# Side-chain swaps in a nanobody against a *Pseudoalteromonas rubra* carrier domain-containing protein

Target sequence: MKSEIENLPFYRVLCEAIENVQAESLSVFTSLESEDDLHNMSIQRLGLDSVQIFELVGNIEDLFSITLSDAQVFECKTLGELRSLCEENGVC

Starting nanobody, numbered sequentially like the target: QVQLVESGGGVVQAGGSLRLSCAASGSTFSRRAMAWYRQAPGNVRRLVAAIGHRSGFTNYEDSVRGRFTISRDNAENTVSLQMNSLKPEDTAIYYCNVGVYDPEEGKLYRSWGQGTQVTVSS

All structures and binding effects described here come from computer modelling rather than experiment.

## Leucine in place of Asn59

The nanobody's Asn59 lies in CDR2 and has no assignable contacts, because the starting design cannot be placed reliably on the target. With leucine, predicted binding is essentially unchanged. The placement stays uncertain, and the starting design remains the current lead.

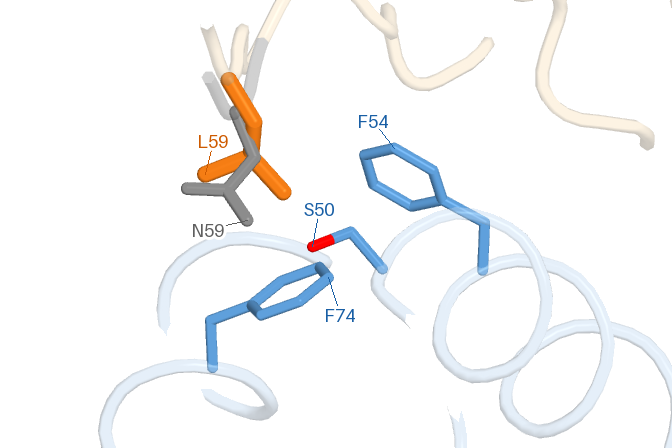
Leucine in place of Asn59 near target Ser50, Phe54 and Phe74, with old side chains gray, new ones orange and target residues blue. Each close-up shows one of several predicted models, with close polar atoms joined by dashes; only those that persist from model to model count as bonds in the text.

## Isoleucine in place of Ala33

Ala33, in CDR1, likewise has no known partners. This variant is predicted to bind more weakly and is dropped. It too lacks a dependable pose, so no contact explains the loss.

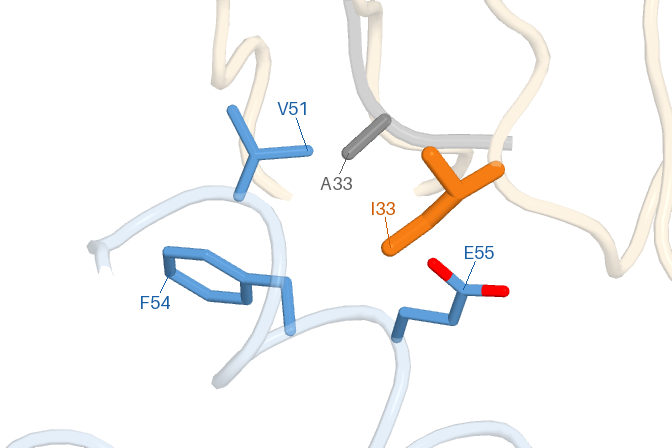
Isoleucine in place of Ala33, with target Val51, Phe54 and Glu55.

## Leucine in place of Arg54

This swap removes a positive charge from CDR2, whose contacts are still undefined. The model expects weaker binding, so arginine stays. The pose remains unresolved, but an acidic target may favor the charge.

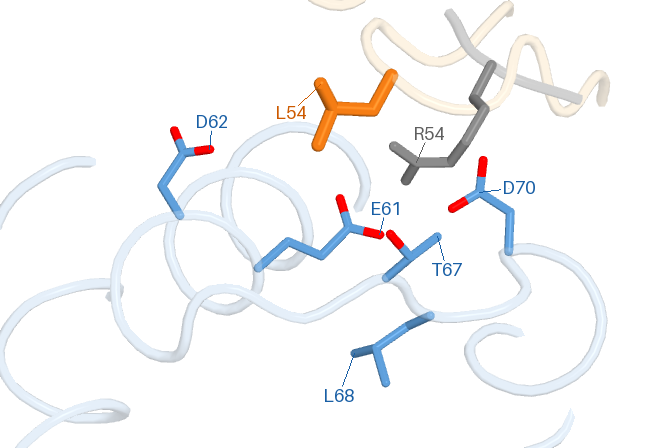
Leucine in place of Arg54, with target Glu61, Asp62 and Asp70.

## Arginine in place of Gly52

Gly52, also in CDR2, has no side chain and no established contacts. The variant is predicted to bind far more tightly and becomes the current lead. A well-defined complex emerges, in which Arg52 lies against the target's Phe54, Val57 and Asp70 and forms salt bridges with Glu61 and Asp70. Arginine probably suits this spot because its long stem covers nonpolar surface while its tip pairs with two acids.

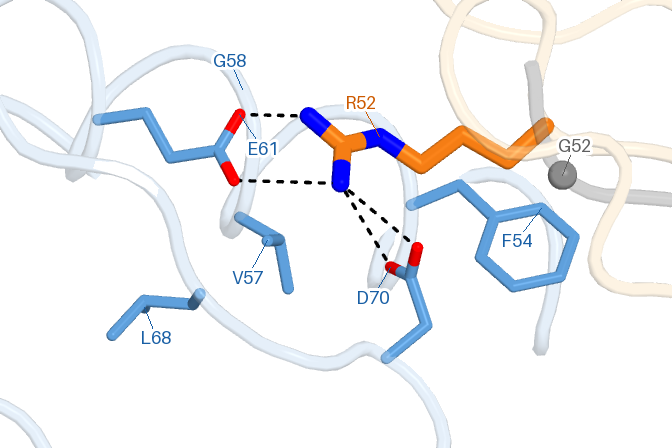
Arginine in place of Gly52, with target Phe54, Val57, Glu61 and Asp70.

## Isoleucine in place of Arg31, tyrosine in place of Val100 and arginine in place of Gly106

Arg31 in CDR1 and Val100 in CDR3 make no lasting contact, while Gly106 in CDR3 grazes the target's Asn20. Together the swaps are predicted to tighten binding, and all are carried forward. Ile31 and Tyr100 also lack steady partners, but Arg106 forms a salt bridge with target Glu16, and the nanobody's Arg110 gains a hydrogen bond to the backbone of target Val21. The new charge pair is a plausible cause, though no swap is isolated.

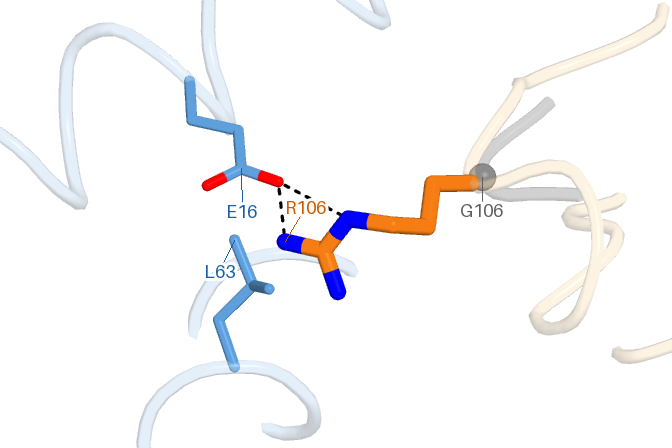
Arginine in place of Gly106, with target Glu16 and Leu63.

## Isoleucine in place of Arg32 and serine in place of Gly99

Arg32 in CDR1 rests on the target's Glu55, Gly58 and Asn59, hydrogen-bonding to the last, and forms a salt bridge with Asp62. Gly99 in CDR3 only brushes target Glu55. The pair is predicted to bind more tightly and takes over as the current lead. Ile32 keeps the packing on Glu55 and Gly58, Ser99 hydrogen-bonds to Glu55, and the nanobody's Tyr101 settles against target Asp62. A closer fit may outweigh the lost salt bridge, but the credit cannot be divided.

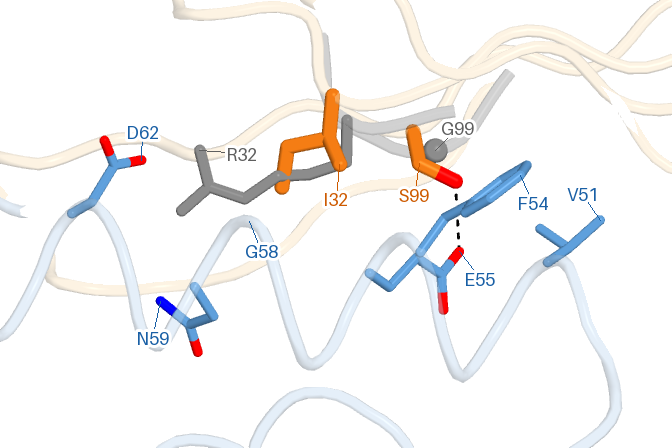
Isoleucine in place of Arg32 and serine in place of Gly99, with target Glu55, Gly58, Asn59 and Asp62.

## Tyrosine in place of Phe57

Phe57 in CDR2 covers the target's Phe54, Asp70, Ala71 and Phe74. The swap makes little difference to predicted binding and is not kept. Tyrosine covers the same residues, suggesting that the ring does the work and the hydroxyl is merely tolerated.

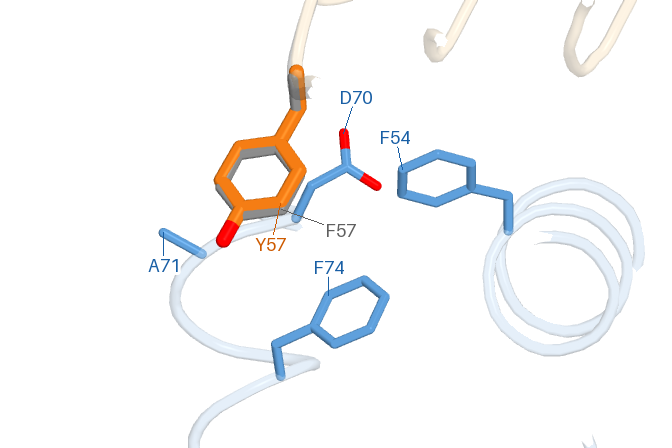
Tyrosine in place of Phe57, with target Phe54, Asp70, Ala71 and Phe74.

## Lysine in place of Arg54 and glutamate in place of Arg106

The nanobody's Arg54 pairs with target Glu61, while Arg106 pairs with target Glu16 and makes a backbone hydrogen bond to Asn20. Predicted binding is far weaker, and the variant is discarded. It can no longer be positioned reliably. Repulsion between Glu106 and Glu16 is a likely factor, although the lysine may contribute.

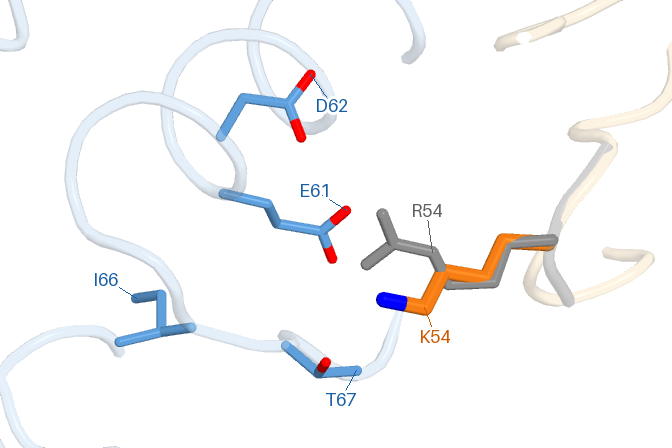
Lysine in place of Arg54, with the variant laid onto the earlier pose beside target Glu61, Asp62 and Thr67.

## Threonine in place of Phe57

Here a small, polar side chain replaces the ring that spans the target's Phe54, Asp70, Ala71 and Phe74. The variant is predicted to bind much more weakly, so phenylalanine stays. Thr57 reaches only Asp70, and the nanobody's Arg54 and Ser55 lose their bonds to target Glu61 and Asp70, respectively. A large ring seems necessary both to cover this nonpolar patch and to seat CDR2.

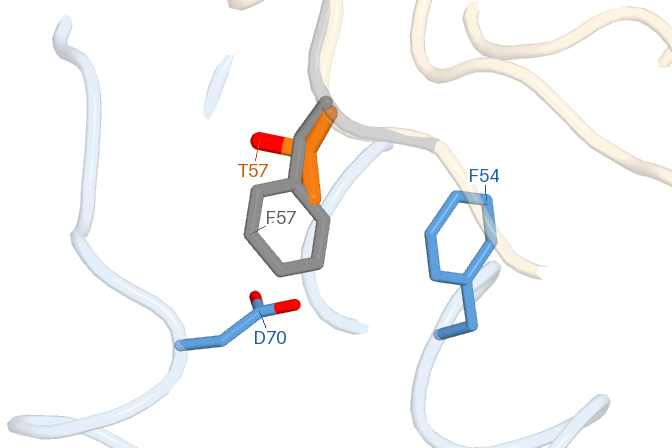
Threonine in place of Phe57, with the old binder laid onto the new pose beside target Phe54 and Asp70.

## Methionine in place of Ala35

Ala35, at the end of CDR1, makes glancing contact with target Val51. Methionine weakens predicted binding and is rejected. It only skims the target's Val51 and Glu55, while the nanobody's Arg54 loses its salt bridge and Ser55 its hydrogen bond. The extra bulk may nudge the nanobody out of position.

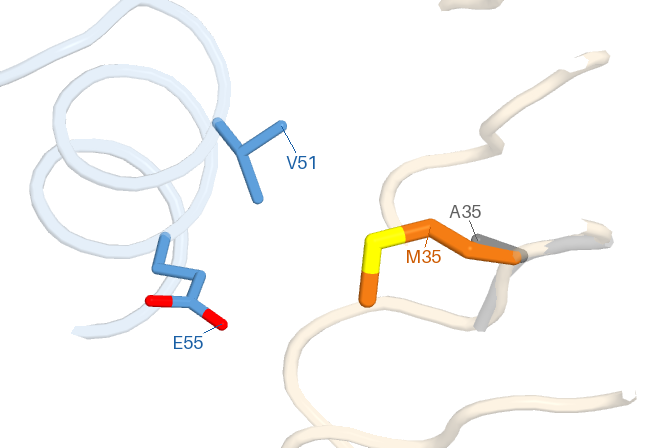
Methionine in place of Ala35, with the old binder laid onto the new pose beside target Val51 and Glu55.

## Lysine in place of Ile32 and lysine in place of Arg110

Ile32 sits against the target's Glu55 and Gly58, and Arg110 in CDR3 bonds to target Glu55 and the Val21 backbone. The variant is predicted to bind about as well as the current lead, which stands. Lys32 gains a salt bridge with target Asp62, while Lys110 keeps Glu55 but loses Val21, and the nanobody's Tyr101 loses packing. These gains and losses may cancel.

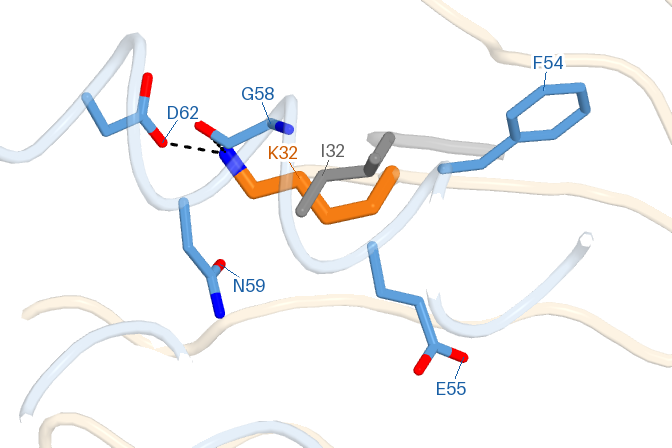
Lysine in place of Ile32, with target Glu55, Gly58 and Asp62.

## Phenylalanine in place of Tyr101

Tyr101 in CDR3 lies on the target's Asn59 and Asp62. Removing its hydroxyl is predicted to tighten binding, making this the current lead. Phe101 keeps both contacts and adds target Leu63, and the nanobody's Ser30 gains a hydrogen bond to Asp62. The plain ring probably sits more comfortably beside leucine than a polar tip does.

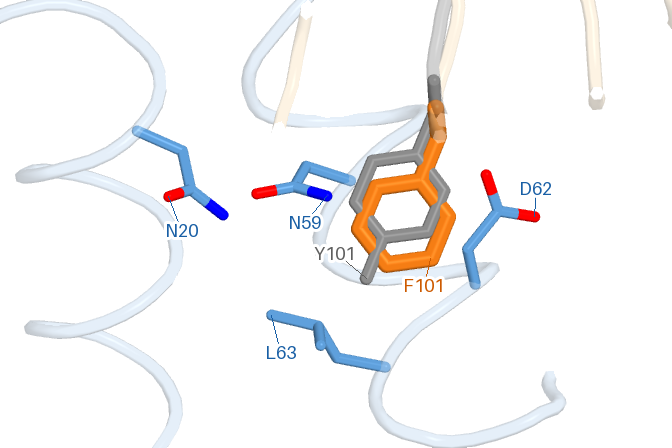
Phenylalanine in place of Tyr101, with target Asn59, Asp62 and Leu63.

## Asparagine in place of Ser30, isoleucine in place of Thr58 and aspartate in place of Leu108

Ser30 in CDR1 hydrogen-bonds to target Asp62, Thr58 in CDR2 grazes target Phe54, and Leu108 in CDR3 rests on target Asn20 and Glu55. The combination is predicted to bind more weakly and is set aside. Asn30 and Ile58 find no steady partner, and Asp108 brings a negative charge close to Glu55. Repulsion and the lost hydrogen bond could both matter.

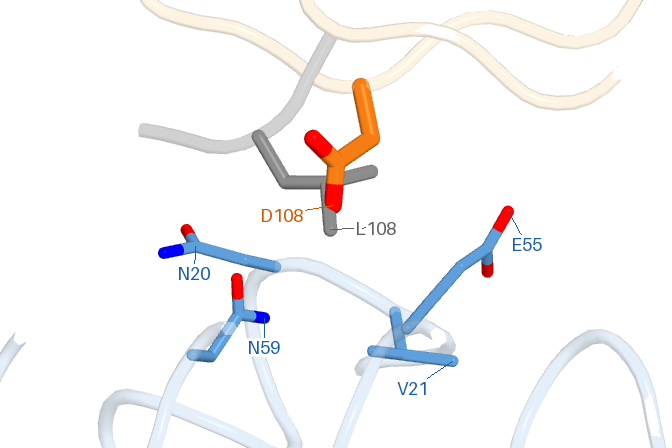
Aspartate in place of Leu108, with target Asn20, Val21 and Glu55.

## Glutamine in place of Ile32, lysine in place of Arg54 and tryptophan in place of Phe101

In the current lead, Ile32 contacts target Glu55 and Gly58, Arg54 bonds to target Glu61, Asp70 and the Leu68 backbone, and Phe101 covers target Asn59, Asp62 and Leu63. Weaker binding is predicted, and no swap is kept. Gln32 makes only light contact, Lys54 retains only Glu61, and Trp101 lies against target Asn20 instead. Each swap gives something up, so any could be responsible.

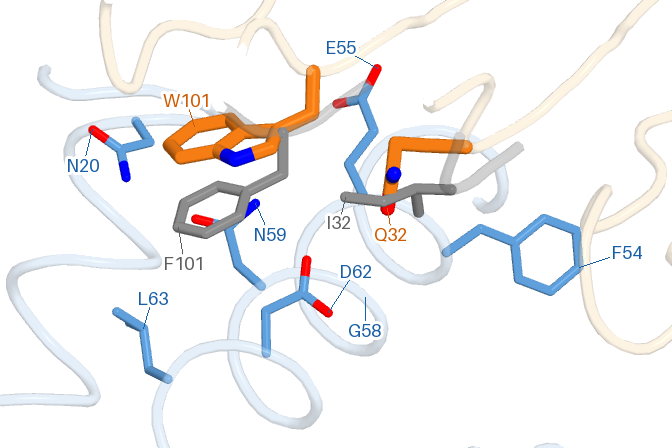
Tryptophan in place of Phe101 and glutamine in place of Ile32, with target Asn20, Glu55, Gly58 and Leu63.

## Phenylalanine in place of Ile32, histidine in place of Asn59 and glycine in place of Ser99

Ile32 and Ser99 both touch target Glu55, the serine through a hydrogen bond, while the nanobody's Asn59 hydrogen-bonds to target Ser50 and leans on Phe54. This variant is predicted to bind far more weakly and is abandoned. Phe32 spreads onto the target's Asn59 and Asp62, but His59 and Gly99 forfeit both hydrogen bonds, which wider packing apparently cannot replace.

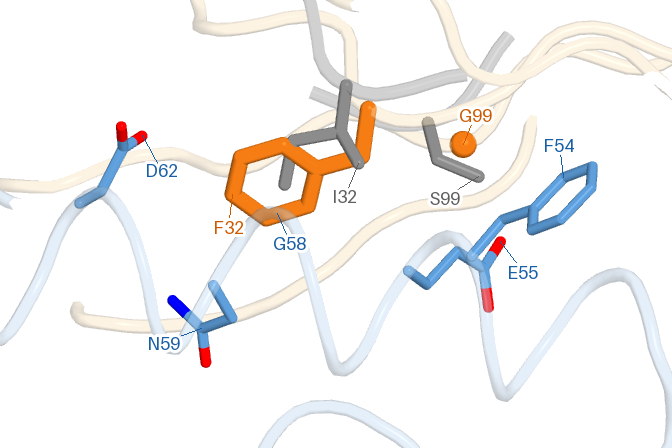
Phenylalanine in place of Ile32 and glycine in place of Ser99, with target Glu55, Gly58, Asn59 and Asp62.

## Glutamate in place of Arg52, isoleucine in place of Thr58 and glutamate in place of Arg106

Arg52 pairs with the target's Glu61 and Asp70, and Arg106 with its Glu16, whereas Thr58 scarcely meets target Phe54. The model expects much weaker binding, and the current lead stands. The pose shifts, Glu52 sits near the like-charged Asp70, and Ile58 and Glu106 make no stable contact. Reversing two charges against an acidic surface is the likeliest cause.

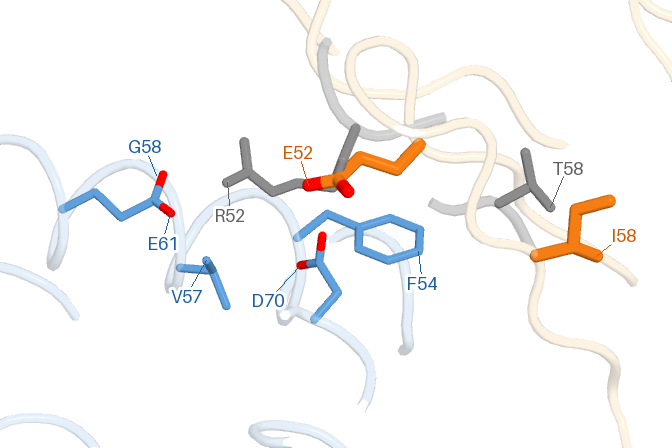
Glutamate in place of Arg52 and isoleucine in place of Thr58, with target Phe54, Glu61 and Asp70.

## Glycine in place of Arg52

This reversion removes the side chain that lies on target Phe54 and bridges Glu61 and Asp70. The variant is predicted to bind more weakly, so arginine is retained. Gly52 hardly reaches Phe54, and the nanobody's Arg54 loses its bonds to target Leu68 and Asp70. Arg52 thus appears to support its neighbor as well as making its own contacts.

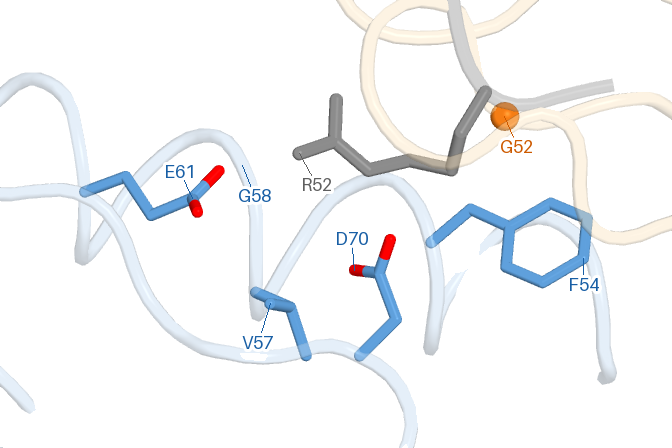
Glycine in place of Arg52, with target Phe54, Glu61 and Asp70.

## Lysine in place of Arg52 and tryptophan in place of Asn59

The nanobody's Arg52 and Asn59 both touch target Phe54, the former also bonding to Glu61 and Asp70 and the latter to Ser50. Predicted binding weakens, and both swaps are dropped. The new residues preserve these contacts, yet the nanobody's Arg54 loses target Leu68 and Asp70, and Ser30 loses target Asp62. The cost may be indirect and cannot be assigned to either swap.

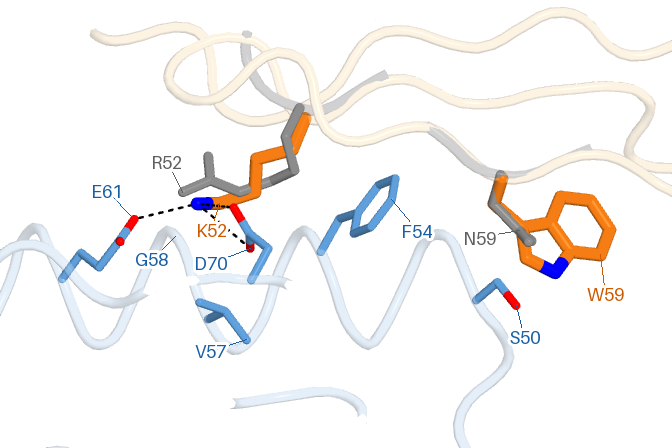
Lysine in place of Arg52 and tryptophan in place of Asn59, with target Ser50, Phe54, Glu61 and Asp70.

## Phenylalanine in place of Ile32

Ile32, which rests on target Glu55 and Gly58, is now swapped alone. The variant is predicted to bind more weakly and is not adopted. Phe32 adds the target's Asn59 and Asp62, but the nanobody's Phe101 loses target Leu63 and Arg106 loses its hydrogen bond to target Asn20. The ring may crowd CDR3. The loss is smaller than when His59 and Gly99 accompany it, suggesting that at least one of those adds a cost.

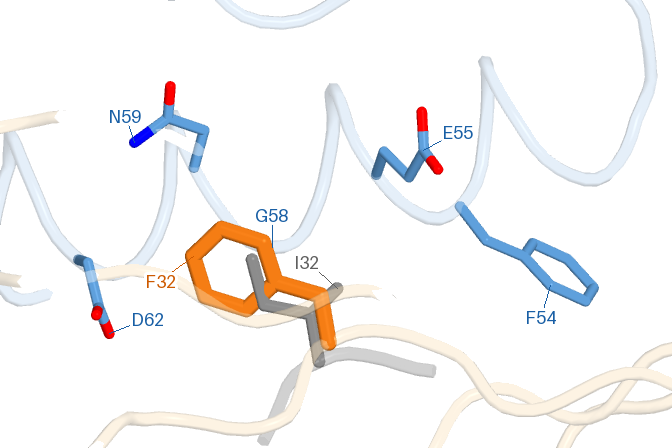
Phenylalanine in place of Ile32, with target Glu55, Gly58, Asn59 and Asp62.

## What the predictions favor

The best design carries the swaps to Ile31, Ile32, Arg52, Ser99, Tyr100, Phe101 and Arg106. It has a well-defined modelled interface and is predicted to bind far more tightly than the starting nanobody.

Final sequence: QVQLVESGGGVVQAGGSLRLSCAASGSTFSIIAMAWYRQAPGNVRRLVAAIRHRSGFTNYEDSVRGRFTISRDNAENTVSLQMNSLKPEDTAIYYCNVSYFDPEERKLYRSWGQGTQVTVSS

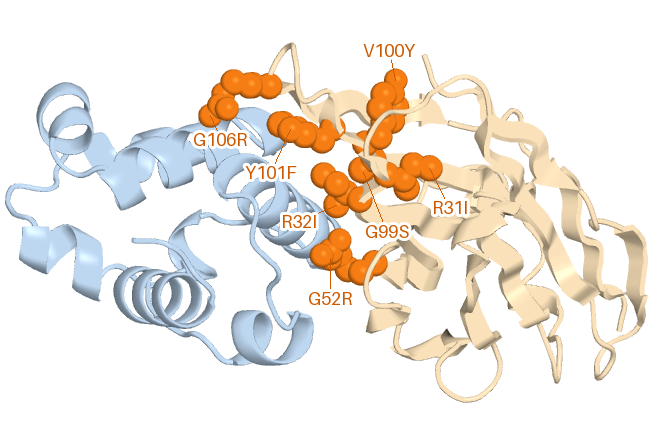
The final complex, with the target pale blue, the nanobody pale orange and side chains that differ from the start as orange spheres.

The predictions favor positive charges facing the target's acids: Arg52 and Arg54 at target Glu61 and Asp70, Arg106 at target Glu16, and Arg110 at target Glu55. They also favor two aromatic rings, phenylalanine or tyrosine at nanobody position 57 over target Phe54, Ala71 and Phe74, and phenylalanine at 101 beside target Leu63. Small polar side chains at nanobody positions 30, 55, 59 and 99 supply hydrogen bonds, although their individual worth is not established.

The changes to avoid are acidic residues at nanobody positions 52, 106 and 108, each seen only in combination, loss of the ring at 57, and extra bulk at 33 and 35 or a phenylalanine at 32. On this target, added contact appears to help only when the neighboring interactions survive it.